Side-chain replacements in a minibinder against a Niallia FxLYD domain-containing protein

The target, an FxLYD domain-containing protein from Niallia: MWNSVTNDTSVATVATNTPKTSKGTLVLEDTNCKSDGEYTYMTGFVKNIDDYSHSFIELKGVLKDSQGNVLNTETTYAVGSEQLQPNERKDYEIMMQTVEGSSDCSYSISNFD

The 63-residue starting binder: VSRSDEDLTRDELIEEMARLFRESPFRFSRAEVEVFEELLTEPDVSPDDARRFYDFFVRKVRA

The two are predicted to dock like this:
Amino acid sequence: MWNSVTNDTSVATVATNTPKTSKGTLVLEDTNCKSDGEYTYMTGFVKNIDDYSHSFIELKGVLKDSQGNVLNTETTYAVGSEQLQPNERKDYEIMMQTVEGSSDCSYSISNFD
Amino acid sequence: VSRSDEDLTRDELIEEMARLFRESPFRFSRAEVEVFEELLTEPDVSPDDARRFYDFFVRKVRA
């Protein structure tokens, strides 16, 4: 039974891999994180997969160590008052001071209109 | 009146953001500069939107 609820014990892990945000609004693409030694740059694109335009798209970047402790956070606007139209994407860059011992970057869309 | 920045008009907020950028350009990423420049070219930017961006600028400079 390929769609049975009980037989999908292994499928429980699948619930994490298709967020496309279900109906979706915004997604991040081509994310990258690198440091020049003084500043850490988190780059990529935010894409509007919604049927409506969105503005004031705010992103949050988090710098962590190998134990998952948060070492630094920073926010940025990828889009200001300009409207990001359906199927458009915009490059973004979150710039923060590098913290010694950092090893992981994570990102989220924190707000949008 | 010498009120705080809470009473700044839209145009005053935009001018103050330009001043903060000139004083501390290294605090802003290239993408943030682009967003600010687009804000400057939008004649219909609301006072509320200008305020949102001004608060972001102040945070960047003070951090």

The site is mostly strand, taking in target Glu74 to Val79 and Lys90 to Glu93, with Phe56, Glu82 and Asp113 in nearby loops. The binder meets it mainly through its second and third helices. All structures here are computed, as is every verdict on whether a change helps or hurts binding; nothing is measured.

Round 1. Note on aspartate 49 to serine: predicted binding goes up. In the binder's third helix, Asp49 rests on target Phe56 but sits near the like-charged Asp113. Serine keeps the ring contact and hydrogen bonds to Asp113, so relief of repulsion is a likely explanation. Ser49 is carried forward.

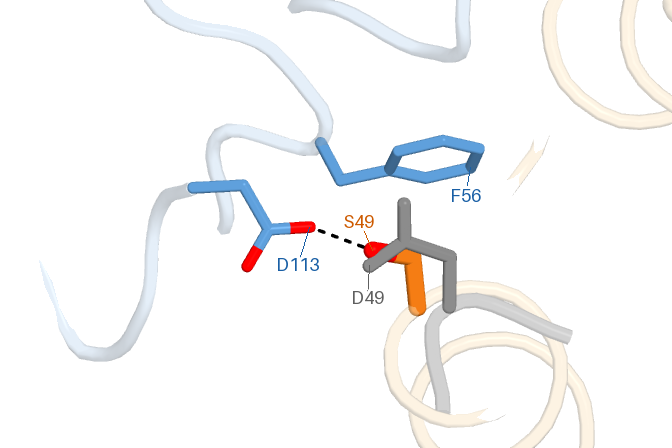
Aspartate 49 to serine beside target Phe56 and Asp113, with the old side chain gray, the new one orange and target residues blue. The close-ups each come from a single predicted structure, whose polar contacts are dashed; the text goes by what most predictions agree on, which may be fewer bonds.

Round 2. Modelling phenylalanine 56 to tyrosine places it far below the best design so far. Binder Phe56, also in the third helix, lies against target Thr75, Thr76 and Tyr77. Tyrosine adds only a hydroxyl, yet the variant has no reliable docked arrangement, leaving no new contacts to interpret.

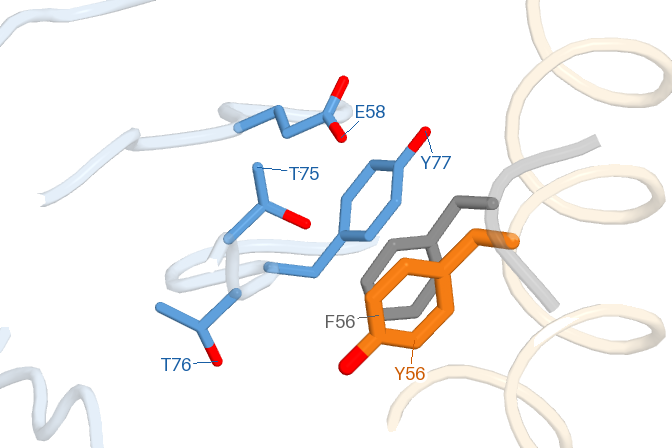
Phenylalanine 56 to tyrosine, with target Glu58, Thr75, Thr76 and Tyr77.

Round 3. With phenylalanine 26 to arginine, alanine 31 to serine and glutamate 32 to leucine, predicted affinity falls far short of the best design so far. Arg26, in a binder loop, only grazes target Met95. In the second helix, Ser31 gains a hydrogen bond to the target's Glu93 backbone, while Leu32 trades glutamate's bond to Thr76 for packing on Tyr77. This round cannot apportion the blame.

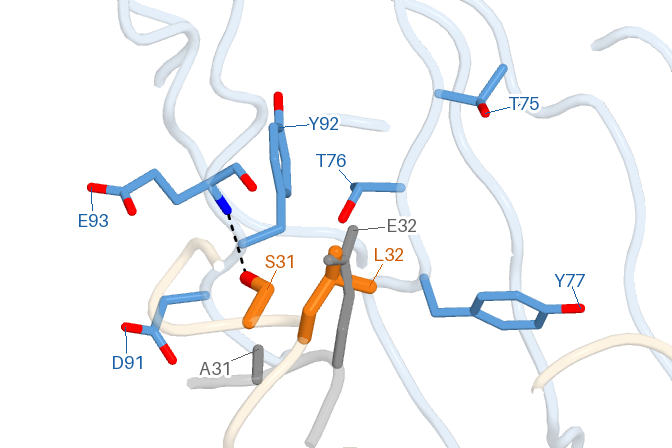
Alanine 31 to serine and glutamate 32 to leucine, near target Thr76, Tyr77 and Glu93.

Round 4. Note on glutamate 32 to asparagine, glutamate 42 to lysine and phenylalanine 53 to tyrosine: predicted binding drops sharply. The original residues touch target Thr76, Ser81 and Tyr77, respectively. With one shortened, one reversed in charge and one made more polar, the binder finds no convincing placement.

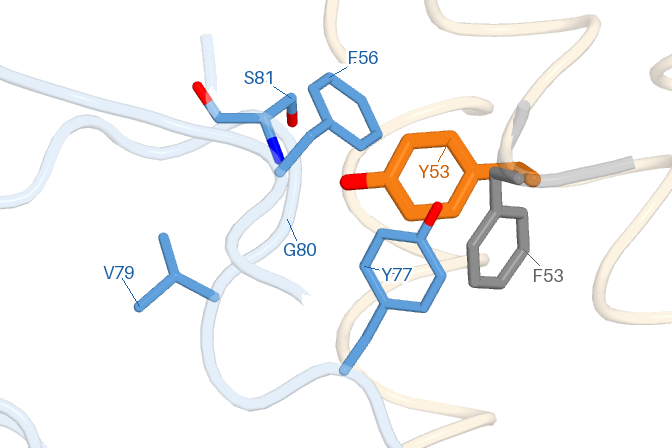
Phenylalanine 53 to tyrosine, overlaid on the earlier pose with target Phe56, Tyr77 and Gly80.

Round 5. Modelling glutamate 38 to glutamine puts it about level with the best design so far. Both side chains reach from the second helix to hydrogen bond with the backbone of target Ser81 and Glu82. The amide removes a like-charge pairing with Glu82, apparently to little effect, and Glu38 stays.

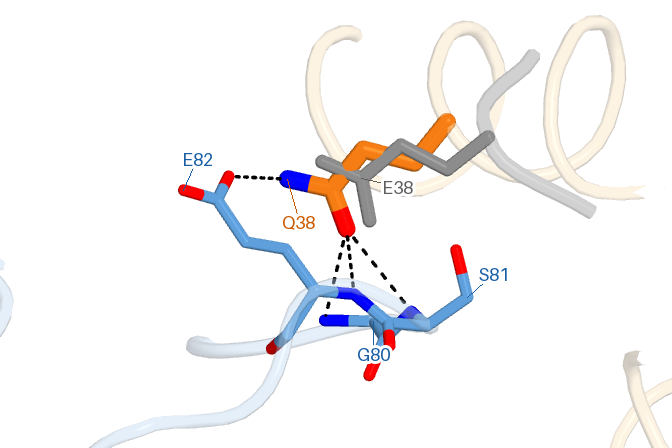
Glutamate 38 to glutamine, with target Gly80, Ser81 and Glu82.

Round 6. The affinity predicted for glutamate 32 to leucine alone trails the best design so far by a wide margin. Leucine cannot reproduce glutamate's hydrogen bond to target Thr76, and no dependable complex emerges. This replacement could be enough to account for round 3.

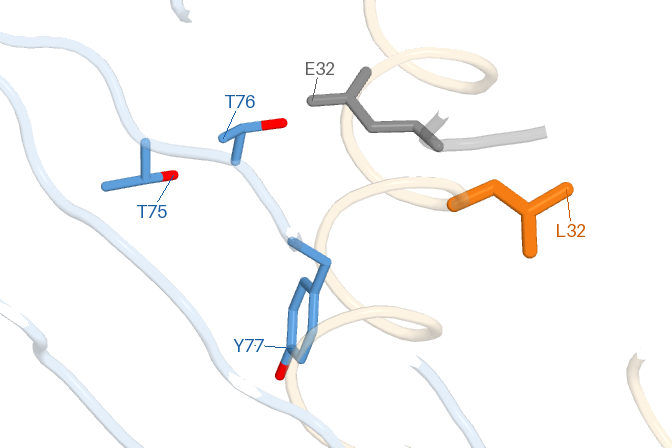
Glutamate 32 to leucine, overlaid on the earlier pose with target Thr75, Thr76 and Tyr77.

Round 7. Note on alanine 63 to glutamine: predicted binding rises. Alanine at the binder's C-terminus makes no lasting contact, whereas the longer glutamine hydrogen bonds to target Glu74. An amide is a good donor to a carboxylate, which plausibly explains the gain. Gln63 joins Ser49.

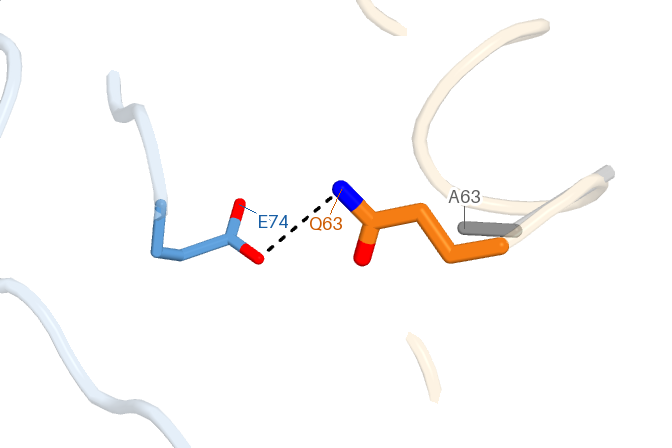
Alanine 63 to glutamine, with target Glu74.

Round 8. Modelling phenylalanine 26 to arginine places it below the best design so far. Neither side chain holds a contact with the target, so the interface does not explain the loss. Phe26 stays.

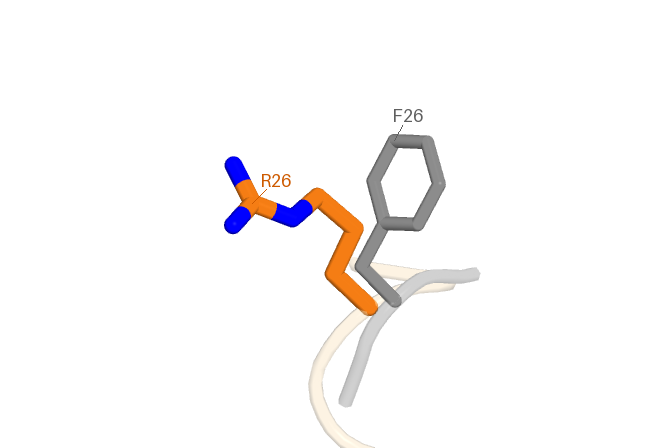
Phenylalanine 26 to arginine, with no target residue close enough to draw.

Round 9. For phenylalanine 56 to tyrosine, now alongside Gln63, predicted affinity is far below that of the best design so far. The ring keeps its packing on target Thr76 and Tyr77, reaches Glu58 and adds hydrogen bonds to Thr75. Elsewhere, binder Ser49 loses its bond to Asp113 and Val45 leaves target Phe56. Those losses may matter; evidently a richer set of local contacts does not guarantee a better design.

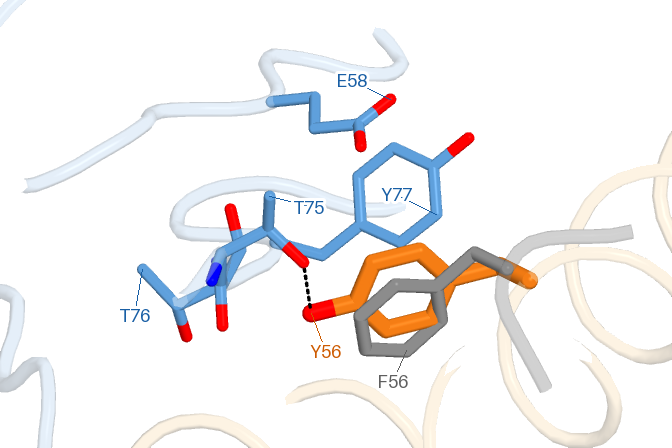
Phenylalanine 56 to tyrosine, beside target Glu58, Thr75, Thr76 and Tyr77.

Round 10. Note on alanine 31 to serine, glutamate 38 to asparagine and phenylalanine 56 to tyrosine: predicted binding improves. Ser31 hydrogen bonds to the target's Glu93 backbone, where alanine had no stable contact. Asn38 gives up the bond to Ser81 and the charge repulsion with Glu82. Tyr56 keeps its packing and bonds to Thr75 and the Thr76 backbone. Binder Ser29 and Arg30 also gain bonds to Glu93, and Ser29 takes over from Glu32 in bonding to Thr76. Since tyrosine alone fares badly, its effect seems to depend on context. Credit belongs to the combination, and all three are carried forward.

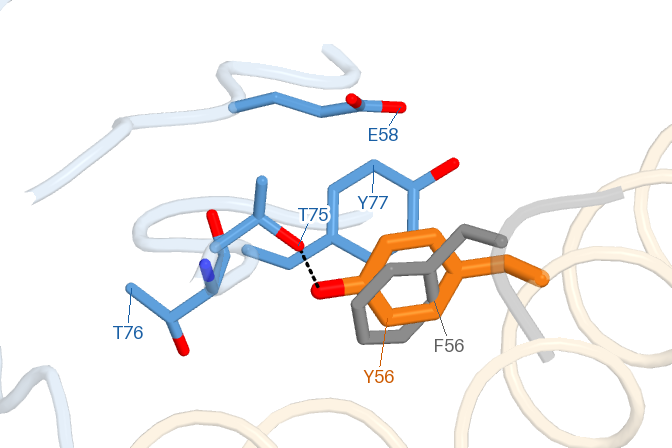
Phenylalanine 56 to tyrosine, shown against target Glu58, Thr75, Thr76 and Tyr77.

Round 11. Modelling phenylalanine 26 to leucine leaves it roughly even with the best design so far. Both residues merely brush target Tyr39 and Met95. Taken with round 8, this suggests a preference for a hydrophobic side chain, perhaps for the binder's own fold. Phe26 is retained.

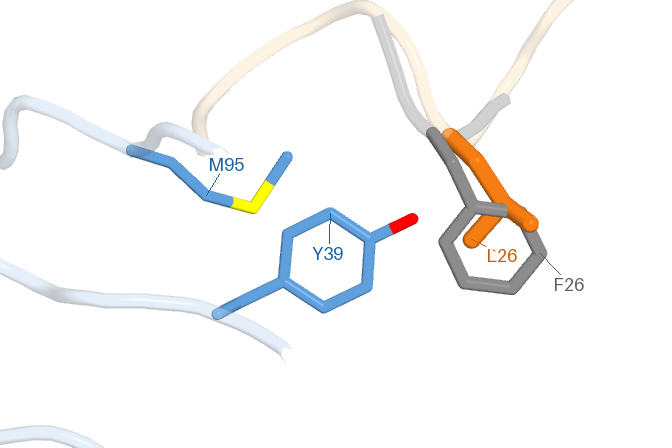
Phenylalanine 26 to leucine, with target Tyr39 and Met95.

Round 12. The affinity expected from glutamate 32 to leucine in this newer background trails that of the best design so far. Both residues pack on target Thr76, so a lost hydrogen bond at position 32 cannot be the reason this time. Binder Phe53 loses contact with target Gly80 and Ser81, and Lys60 stops packing on Glu74. Despite some gains elsewhere, leucine may seat the helices less well.

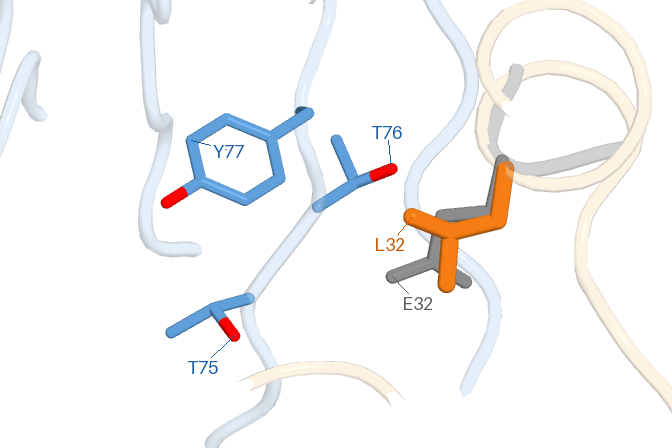
Glutamate 32 to leucine, with target Thr75, Thr76 and Tyr77.

Round 13. Note on serine 29 to glycine, arginine 30 to glutamine and arginine 52 to glutamine: predicted binding falls steeply. Gly29 loses serine's hydrogen bonds to target Thr76 and Glu93. The two arginines' salt bridges, to Glu93 and Asp113, give way to hydrogen bonds with Asp91 and Tyr77. Removing two positive charges facing an acidic surface is a plausible cost, though no single replacement is isolated.

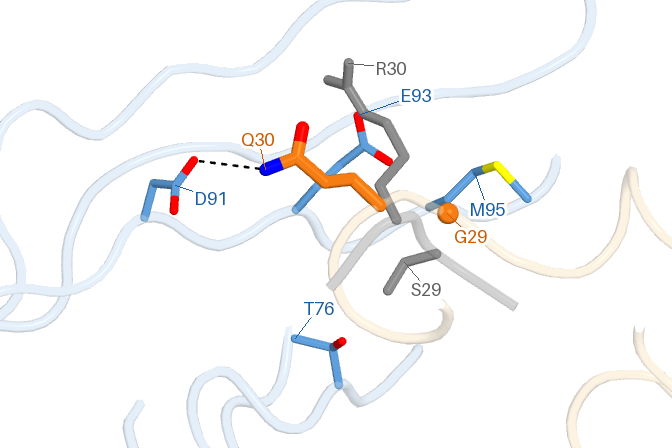
Serine 29 to glycine and arginine 30 to glutamine, with target Thr76, Asp91, Glu93 and Met95.

Round 14. Modelling serine 31 to threonine, glutamate 32 to lysine and arginine 52 to tyrosine places the set far below the best design so far. It adds a branch beside the target's Glu93 backbone, reverses the charge over Thr76 and removes the salt bridge partner of Asp113. No trustworthy binding geometry results, so the cause stays open.

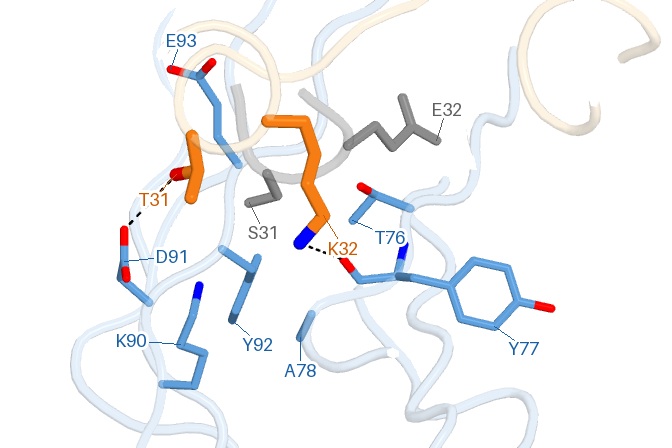
Serine 31 to threonine and glutamate 32 to lysine, near target Thr76, Tyr77 and Glu93.

Round 15. With glutamate 34 to asparagine, valine 35 to isoleucine and glutamate 42 to lysine, predicted affinity lags far behind the best design so far. The binder shifts on the target. Asn34 loses the salt bridge to target Lys90, and Lys42 loses the hydrogen bond to Ser81. Val35 sits against target Tyr77, Val79 and Gly80, but Ile35 only skims Glu74. The extra bulk may not fit, although either other replacement could drive the move.

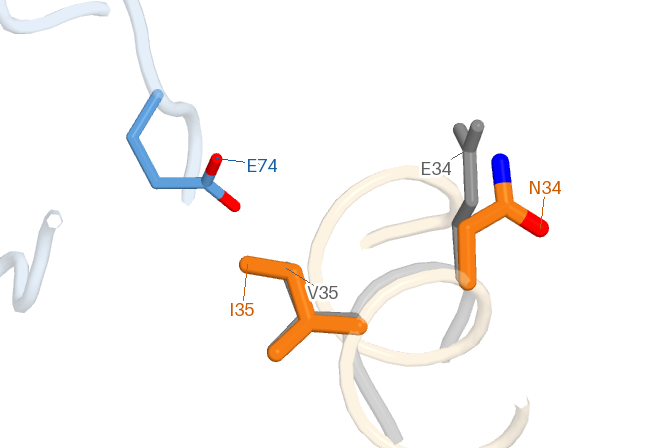
Valine 35 to isoleucine and glutamate 34 to asparagine, with the old binder overlaid on the new pose near target Glu74.

Round 16. Note on glutamate 32 to phenylalanine, glutamate 34 to lysine and lysine 60 to serine: predicted binding goes far down. The variant has no credible docking. Probable liabilities are a bulky ring at target Thr76, a positive charge facing Lys90, and a serine unable to replace Lys60's salt bridge to Glu74.

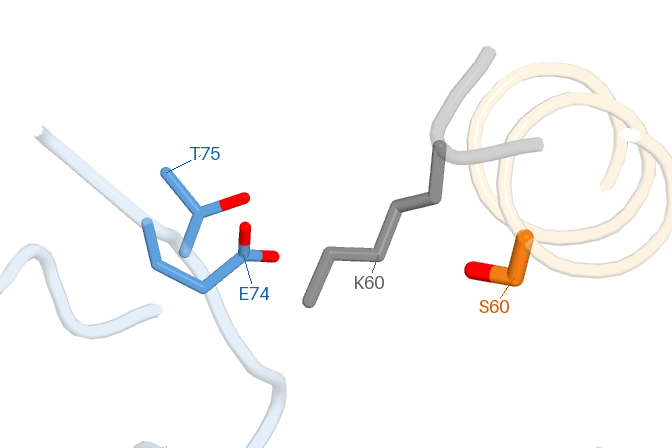
Lysine 60 to serine, with target Glu74 and Thr75.

The best design overall comes from round 10 and carries Ser31, Asn38, Ser49, Tyr56 and Gln63. Its interface is confidently modelled, and it is predicted to bind far better than the start.

Its sequence: VSRSDEDLTRDELIEEMARLFRESPFRFSRSEVEVFENLLTEPDVSPDSARRFYDYFVRKVRQ

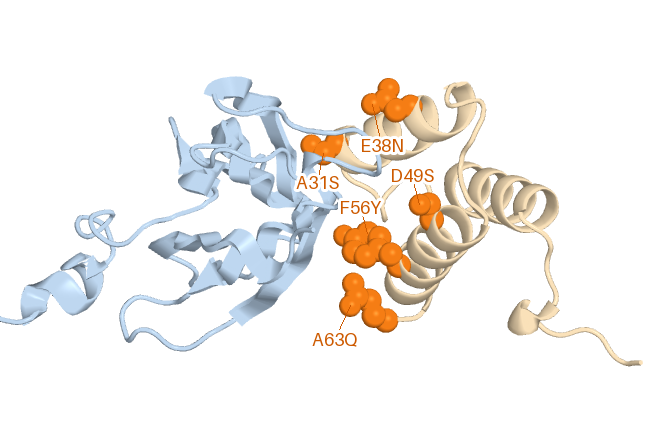
The final complex, target pale blue and binder pale orange, with side chains that differ from the start as orange spheres.

So what does this target want? The predictions favor a compact hydrophobic center, with binder Val35 and Phe53 against target Tyr77 and Gly80. They favor an aromatic at binder 56 over target Thr76 and Tyr77, with tyrosine helping only in a design that also has Ser31 and Asn38. Small hydroxyl side chains at binder 29 and 31 supply hydrogen bonds to the target's Glu93 backbone.

Around that center, the favored design pairs opposite charges: binder Arg30 with target Glu93, Glu34 with Lys90, Arg52 with Asp113, and Lys60 with Glu74, which also accepts a hydrogen bond from Gln63. These salt bridges are only ever removed alongside other changes, so their individual worth is uncertain.

The predictions argue against aspartate at binder 49 near target Asp113, arginine at binder 26 and leucine at binder 32. Glutamate is the safest choice at 32, since every variant that replaces it is predicted to bind worse.